The target is a STAS domain-containing protein from Streptomyces.

Target sequence: MAIRSTPSESPALLLLALDGELDVLNVGKLSDTVVDALEAGRRHLLVDLTGVTWCDVGSLYTLLGMRHAAIHAGGSLSLTAASDCVHEALDRVRLRGLLPFVERRGRPGDAR

Starting nanobody, numbered sequentially along the chain: EVQLVESGGGLVQAGGSLRLSCVASGILFDDAFLAWYRQPPGNERDWVATIYRTRTFYADSVKGRFTVSRDNAKNTLYLQMNSLEPEDTATYYCWDSFYGIWGQGTLVTVSS

A model of the two together, with the target as the first chain:
């Protein structure tokens, strides 16, 4: 799993895009990135999961933990888009209402 | 099925200390967000503290008084509560992001 980070024009906003498998063996890399960003003063994180080719339920619950950490720091964590496998997993474990989706800001072509 | 069991609650005088334990029946993964929440009588569940690996986060109301820690060899999450105040009276719950589960709670009563 690879993570690409893109700072926005807003200094408090960070976009994170994932590629590859998301599982209990690699989710810590994302968690580290999120916690580092929050400690550095980023407060609003957007996570793009369109490149995720496979995910397990533990990694999705851990993403909810990251969202709680962001909220408790006074910020937010939201999904911009996700692959079919992530959507299926969110539905299977009933996390869709707890991990909200928003459209990516000002980025053409990010329709899913 | 993994379960979380809190213990260590009880009645304590204001200014006193308590140490809560949360024992998991399975492995506490390093990449999990582990947290304590509390529910005061007649109120909503409030976040208290989170530990992710070695990084700790606290609600403003408990900073400097409470310390969260973990012992992975014992699959145990701890909350050391010092300088207790009557406002700390609540049922304390642990939460594990990896399994997406809550414990049953342990009651802490702080008398003045």
């Amino acid at each position: 799993m690879a993570i690409r980070s893109t700072p926005s024009e807003s200094p408090a906003l960070l976009l994170l895009a994932l590629d590859g498998e998301l599982d209990v063996l690699n989710v810590g890399k994302l968690s580290d990135t999120v916690v580092d960003a929050l400690e550095a003063g980023r407060r609003h994180l957007l996570v793009d999961l369109t490149g995720v080719t496979w995910c397990d339920v533990g990694s999705l619950y851990t993403l909810l933990g990251m969202r709680h950490a962001a909220i408790h720091a006074g910020g937010s964590l939201s999904l911009t888009a996700a692959s079919d496998c992530v959507h299926e997993a969110l539905d299977r474990v009933r996390l869709r209402g707890l991990l909200p989706f928003v459209e990516r800001r000002g980025r053409p072509g990010d329709a899913r | 099925e993994v379960q979380l069991v809190e213990s260590g609650g009880g009645l304590v005088q204001a200014g006193g200390s308590l140490r809560l334990s949360c024992v998991a029946s399975g492995i506490l993964f390093d990449d999990a967000f582990l947290a304590w929440y509390r529910q005061p009588p007649g109120n909503e569940r409030d976040w208290v503290a989170t530990i992710y690996r070695t990084r700790t986060f606290y609600a403003d109301s408990v900073k400097g008084r409470f310390t969260v820690s973990r012992d992975n060899a014992k699959n145990t999450l701890y909350l050391q509560m010092n300088s207790l105040e009557p406002e700390d009276t609540a049922t304390y719950y642990c939460w594990d992001s990896f399994y997406g589960i809550w414990g049953q709670g342990t009651l802490v009563t702080v008398s003045s």

The structures and effects described here are all model predictions, untested by experiment.

The first candidate is W95→Y, in the binder's CDR3, where the tryptophan rests against the target's L64, G65 and H68. With this edit, binding is expected to stay level with the starting design, which remains the baseline. The tyrosine only grazes L64, so the larger ring's packing seems dispensable in this setting.

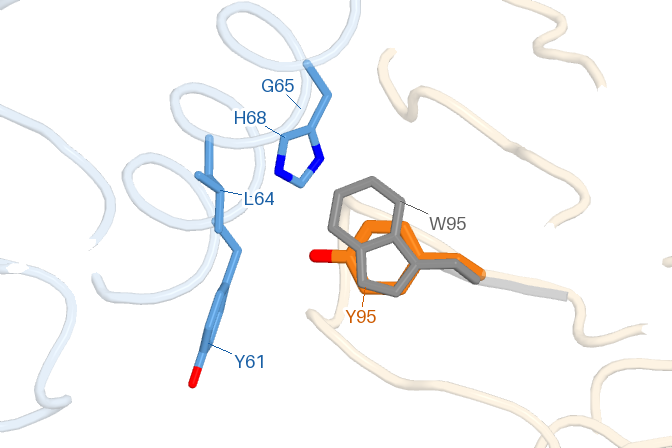
W95→Y beside the target's Y61, L64, G65 and H68, with the old side chain gray, the new one orange and target residues blue. Dashes in these pictures mark polar contacts in a single prediction; the text follows the consensus of the predictions, so the two can differ.

Next comes F57→W in CDR2, where the phenylalanine just brushes the target's V35 and E39. The predicted verdict is neutral, and the edit is set aside. Tryptophan packs against V35, but the binder's Y52 loses its hydrogen bond to the backbone of target G28, so gain and loss may cancel.

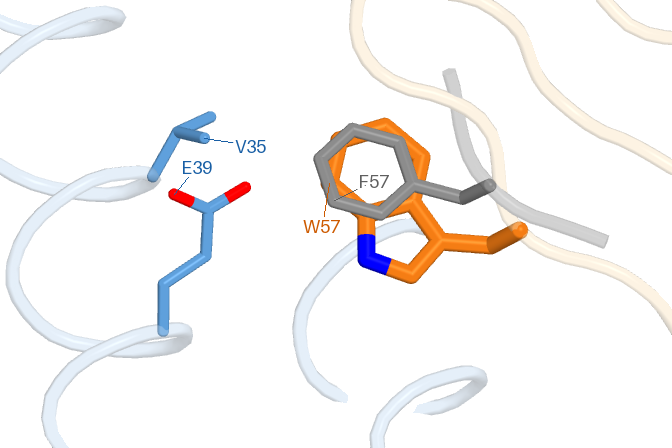
F57→W with the target's V35 and E39.

F33→L changes a CDR1 ring that lies against the target's S31, V35, T62, G65 and M66. Predicted affinity falls sharply, so F33 stays. The model cannot place this variant on the target with confidence. Leucine is hydrophobic too, but probably lacks the broad, flat face needed to span these two helical stretches.

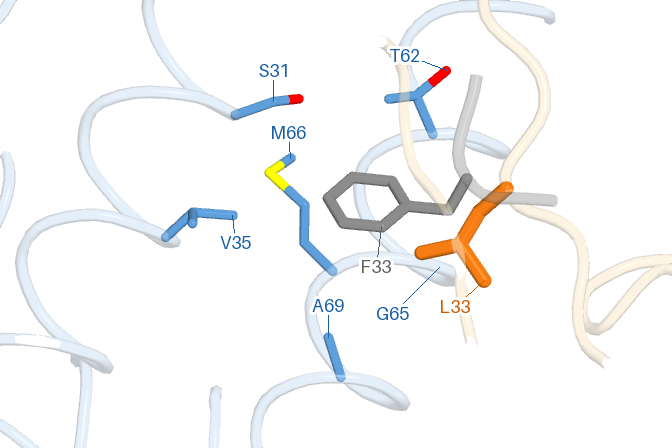
F33→L with the target's S31, V35, T62, G65 and M66.

A32→S and F98→Y arrive together. The binder's A32, in CDR1, has no lasting target contact, while F98 in CDR3 leans on the target's V24. Binding is expected to hold steady, and neither edit is kept. The serine stays clear of the target, and the tyrosine keeps V24 and adds G58, apparently too little to matter.

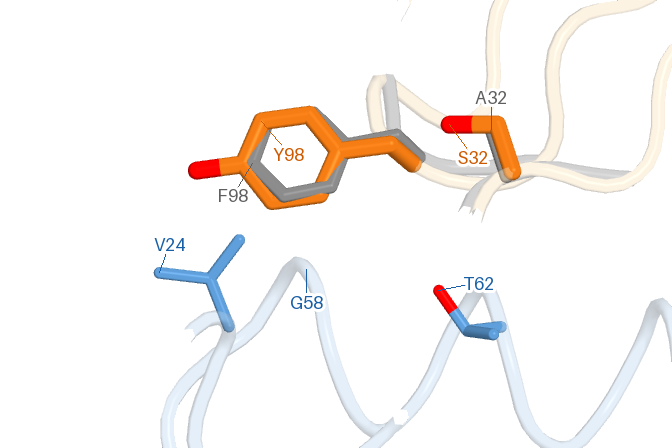
A32→S and F98→Y, with the target's V24, G58 and T62.

Y52→D replaces a CDR2 tyrosine that packs against the target's S31, D32 and V35 and hydrogen-bonds to D32 and the backbone of G28. The modelled verdict is strongly destabilizing, and the baseline stands. No reliable binding pose emerges. Aspartate removes the ring and brings a negative charge near the target's D32, and either could be responsible.

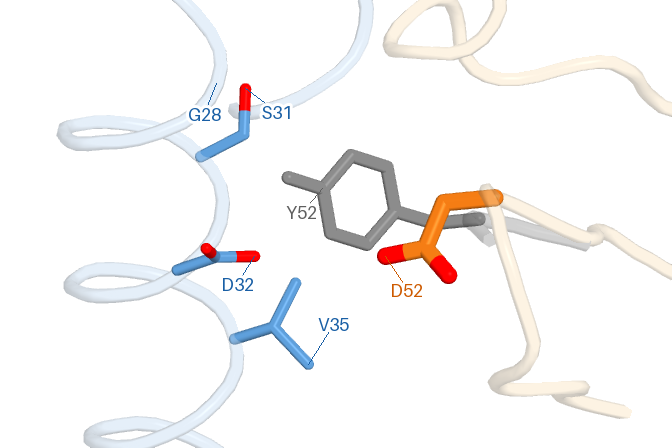
Y52→D laid onto the baseline's pose, with the target's G28, S31, D32 and V35.

The next candidate combines D31→S, Y52→F and F98→R. The binder's D31, in CDR1, touches the target's G28, Y52 makes the contacts just described, and F98 meets V24. Predicted affinity is flat, so nothing carries forward. Serine and arginine make only glancing contacts, while phenylalanine keeps Y52's packing without its hydrogen bonds. That suggests the ring matters more than the hydroxyl, though the other edits could mask a cost.

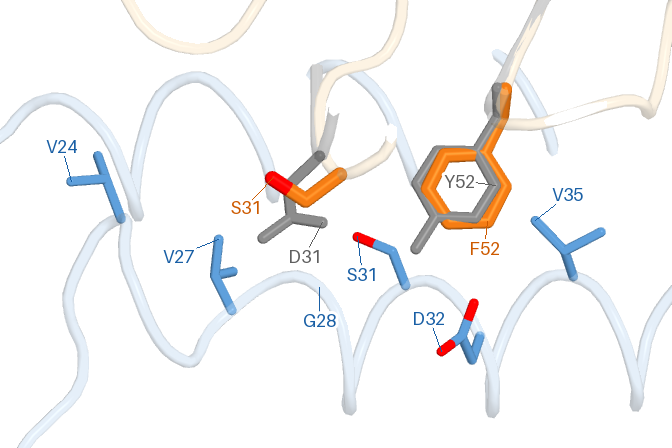
Y52→F and D31→S, with the target's V24, G28, S31, D32 and V35.

S97→L enlarges a CDR3 serine that skims the target's G58, Y61, T62 and G65. Binding is expected to decrease, and the serine stays. Leucine packs against target G65 and H68, and the binder's L28 reaches V24, but its D31 loses G28. The extra bulk may nudge the nanobody into a poorer fit.

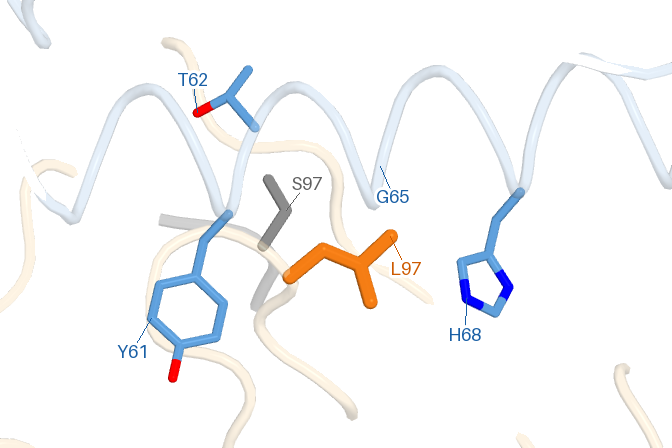
S97→L with the target's Y61, T62, G65 and H68.

F33→T returns to the ring lying across the target's S31, V35, T62, G65 and M66. The prediction is a large loss of binding, and the edit is dropped. The model finds no dependable pose. Threonine is smaller and more polar, and likely leaves much of this patch uncovered.

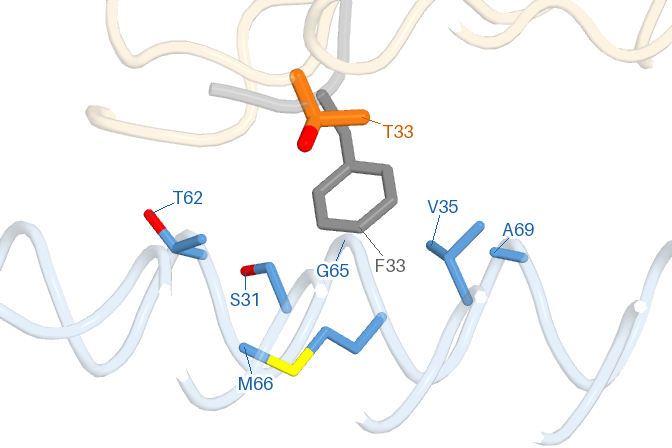
F33→T laid onto the baseline's pose, with the target's S31, V35, T62, G65 and M66.

Now D31→N, A32→S and G100→F are combined. The binder's D31 touches the target's G28, A32 has no steady partner, and G100 in CDR3 barely reaches Y61. Predicted affinity goes up, making this the new baseline. Asparagine hydrogen-bonds to the backbone of target V24, serine stays out of contact, and phenylalanine packs against Y61 and L64. Both the new bond and the newly covered hydrophobic surface could contribute.

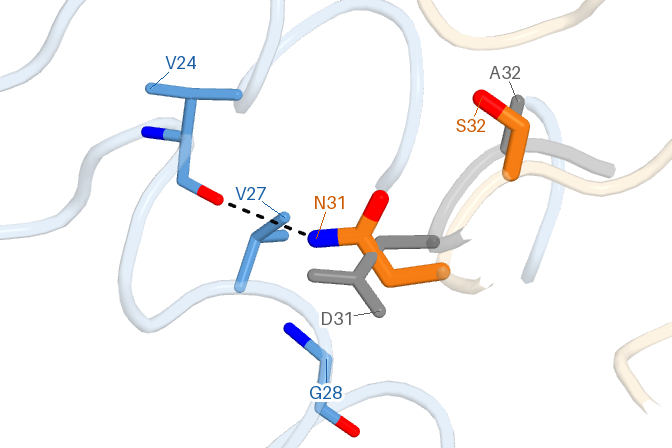
D31→N and A32→S, with the target's V24, V27 and G28.

F33→S and W95→S swap out two aromatics. F33 covers its usual target patch, now including A69, and W95 lies on G65 and H68. Binding is expected to drop steeply, so both rings stay. The variant has no confident placement, probably because two serines cannot replace so much packing surface, though their shares of the loss are unknown.

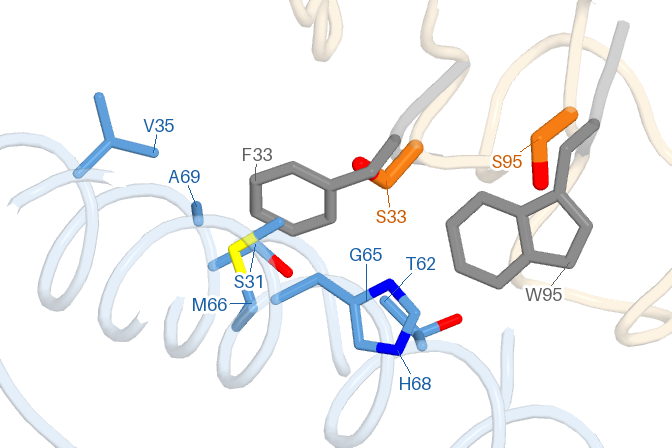
F33→S and W95→S, with the target's S31, V35, T62, G65, M66, H68 and A69.

F33→L is tried on the updated baseline, where the ring meets the target's S31, V35, T62, G65, M66 and A69. The computed verdict is strongly destabilizing, and F33 is retained. Again no trustworthy pose appears, so the gains made elsewhere do not seem to relax the need for this ring.

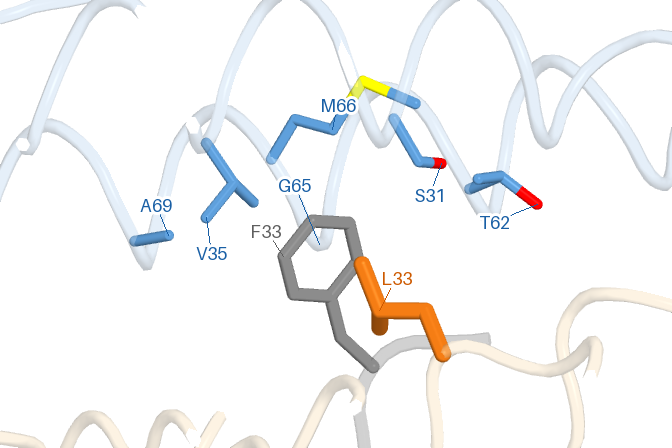
F33→L with the target's S31, V35, T62, G65, M66 and A69.

F29→K alters a CDR1 phenylalanine that now rests on the target's V24. Predicted affinity rises, and the lysine joins the baseline. It makes no steady target contact, and the binder's W95 loses its packing on G65. The contacts do not explain this gain.

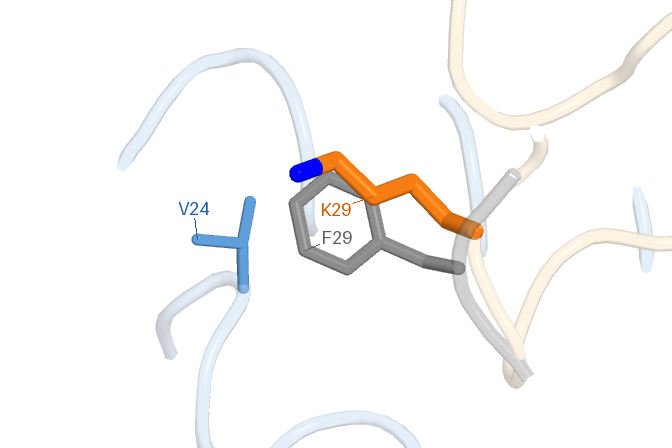
F29→K with the target's V24.

The following candidate carries A35→H, T50→V and R55→K. The binder's A35, in CDR1, grazes the target's H68. In CDR2, T50 hydrogen-bonds to H68, and R55 packs on V35 and forms salt bridges with D36 and E39. Binding is expected to weaken greatly, and all three edits are discarded. There is no convincing pose to inspect. Histidine may crowd H68, valine cannot make threonine's hydrogen bond, and lysine may bridge the acids less well than arginine.

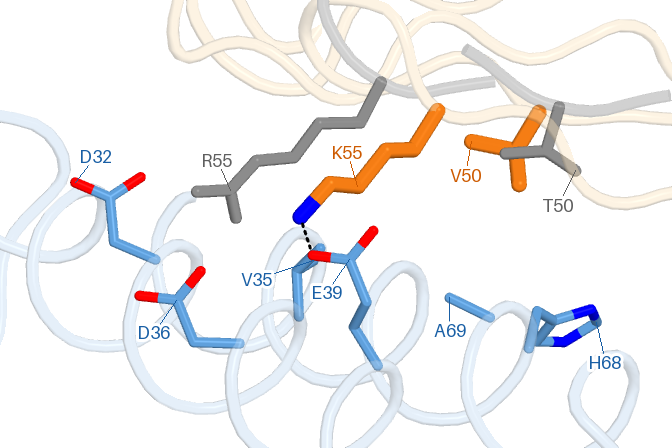
R55→K and T50→V, with the target's V35, D36, E39 and H68.

F33→Y, T50→L and F100→R come next. F33 sits on the target's S31, V35, G65, M66 and A69, T50 bonds to H68, and F100 packs against Y61 and L64. The predicted effect is heavily destabilizing, leaving the baseline unchanged. The model cannot settle on a pose. A hydroxyl or a charge on a hydrophobic patch could be costly, as could bulk at position 50, but no edit can be singled out.

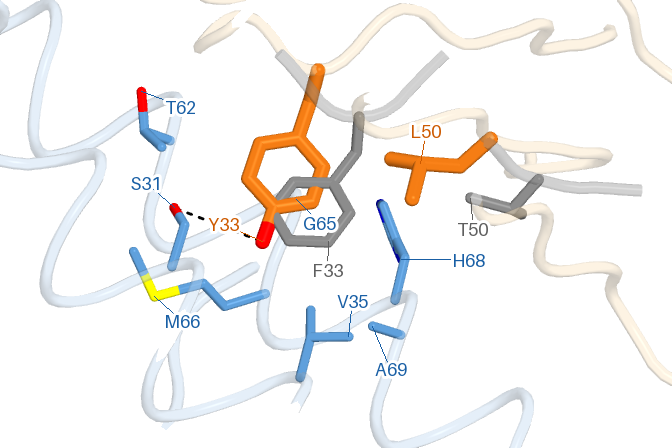
F33→Y and T50→L, with the target's S31, V35, G65, M66, H68 and A69.

N31→V replaces the binder's asparagine that hydrogen-bonds to the backbone of target V24. Predicted affinity increases, and the valine is carried forward. It gives up the bond and packs against the target's T62. A compact nonpolar group may suit this spot better, since a polar one must shed water to make its bond.

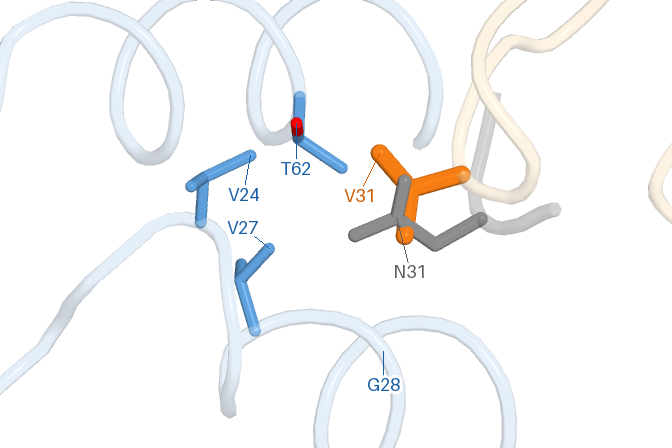
N31→V with the target's V24, V27, G28 and T62.

F98→Y and Y99→N edit neighbors in CDR3. F98 packs against the target's V24 and G58, while Y99 has no stable partner. Binding is expected to increase, and the pair enters the baseline. Y98 keeps the packing and hydrogen-bonds to target D56, while N99 brushes Y61.

Elsewhere, the binder's V31 gains G28, F33 gains T62 and R55 forms a salt bridge with D32, while Y37 loses its packing and T50 its hydrogen bond at H68. The D56 bond, absent when F98→Y was tried earlier, is a plausible contributor, but the two edits are not separated.

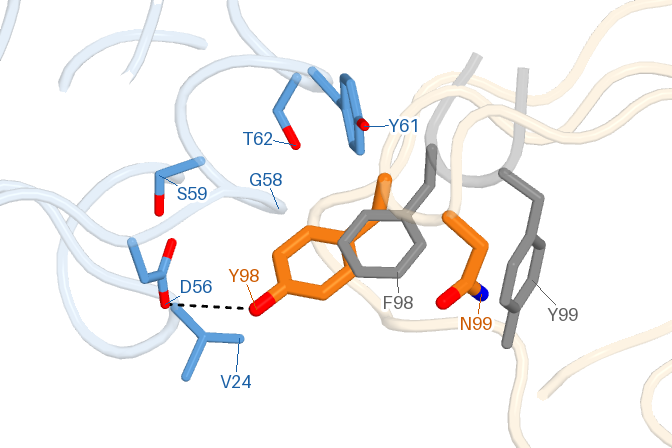
F98→Y and Y99→N, with the target's V24, D56, G58 and Y61.

Y52→F, W95→Y and F100→L make up the next candidate. Y52 packs and hydrogen-bonds around the target's G28, S31, D32 and V35, W95 lies on G65 and H68, and F100 covers Y61, L64 and L98. The modelled verdict is strongly destabilizing, so none is kept. F52 packs without hydrogen bonds, Y95 only skims H68, and L100 holds just Y61. The first two edits appeared in neutral candidates earlier, so the losses may add up, or the leucine may be especially costly.

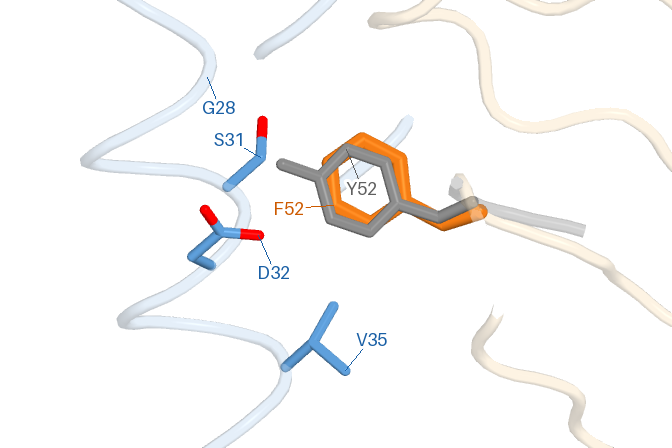
Y52→F with the target's G28, S31, D32 and V35.

V31→S, S32→A and F100→G are then tried together. The binder's V31 packs against the target's V27 and G28, its S32 has no steady contact, and F100 covers Y61, L64 and L98. Predicted affinity is about level, and the baseline stays.

The new serine only grazes target V24, alanine makes no steady contact, and glycine barely reaches Y61. The binder's F33 loses A69, while its framework residues Y37 and W47 shift from the target's H72 to H68. This rearrangement may offset the lost packing.

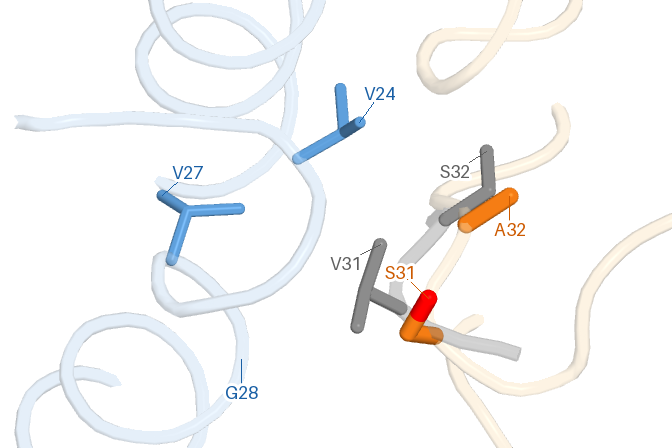
V31→S and S32→A, with the target's V24, V27 and G28.

F100→G alone removes the ring from the target's Y61, L64 and L98. Binding is expected to decrease, so F100 stays. Glycine keeps only a faint contact with Y61. This isolated edit suggests the ring's packing does help, and that the accompanying edits in the previous candidate compensated for its loss.

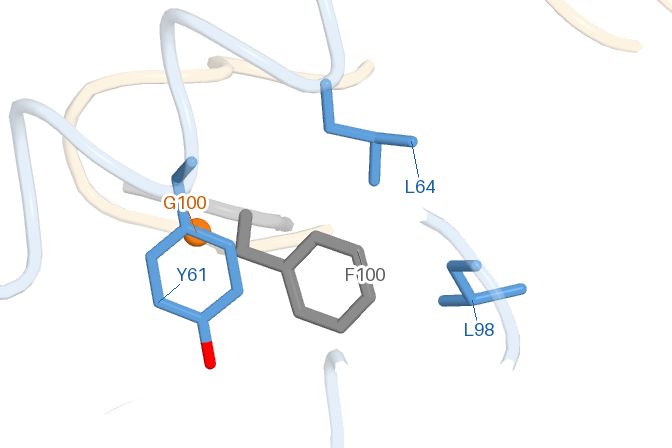
F100→G with the target's Y61, L64 and L98.

The best design overall carries F29→K, D31→V, A32→S, F98→Y, Y99→N and G100→F. It has a confidently modelled interface and is predicted to bind far better than the start.

Final sequence: EVQLVESGGGLVQAGGSLRLSCVASGILKDVSFLAWYRQPPGNERDWVATIYRTRTFYADSVKGRFTVSRDNAKNTLYLQMNSLEPEDTATYYCWDSYNFIWGQGTLVTVSS

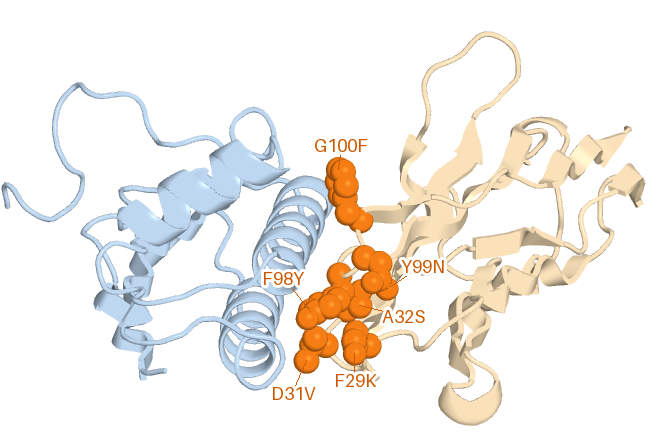
The final complex, with the target pale blue, the binder pale orange and side chains that differ from the start shown as orange spheres.

Against this target, the predictions favor aromatic side chains spread over its helices. The clearest case is the binder's F33, across the target's V35, T62, G65 and M66: every candidate that changes it fares far worse. Position 52 favors a ring beside the target's S31, D32 and V35, and position 100 a phenylalanine over Y61, L64 and L98. W95 covers the target's G65 and H68, although tyrosine is tolerated there in the starting design.

Around that core, the predictions favor valine over asparagine at binder position 31, and lysine over phenylalanine at 29 for reasons the contacts leave open. The best design also has Y98 bonding to the target's D56, R53 and R55 pairing with its acidic D32 and, for R55, D36, and the framework's Y37 and W47 meeting the H68 and H72 region. These contacts are not tested in isolation.

The changes to avoid, according to the predictions, are shrinking F33, putting aspartate at 52, adding leucine's bulk at 97, stripping F100 on its own, and trimming several aromatic contacts at once.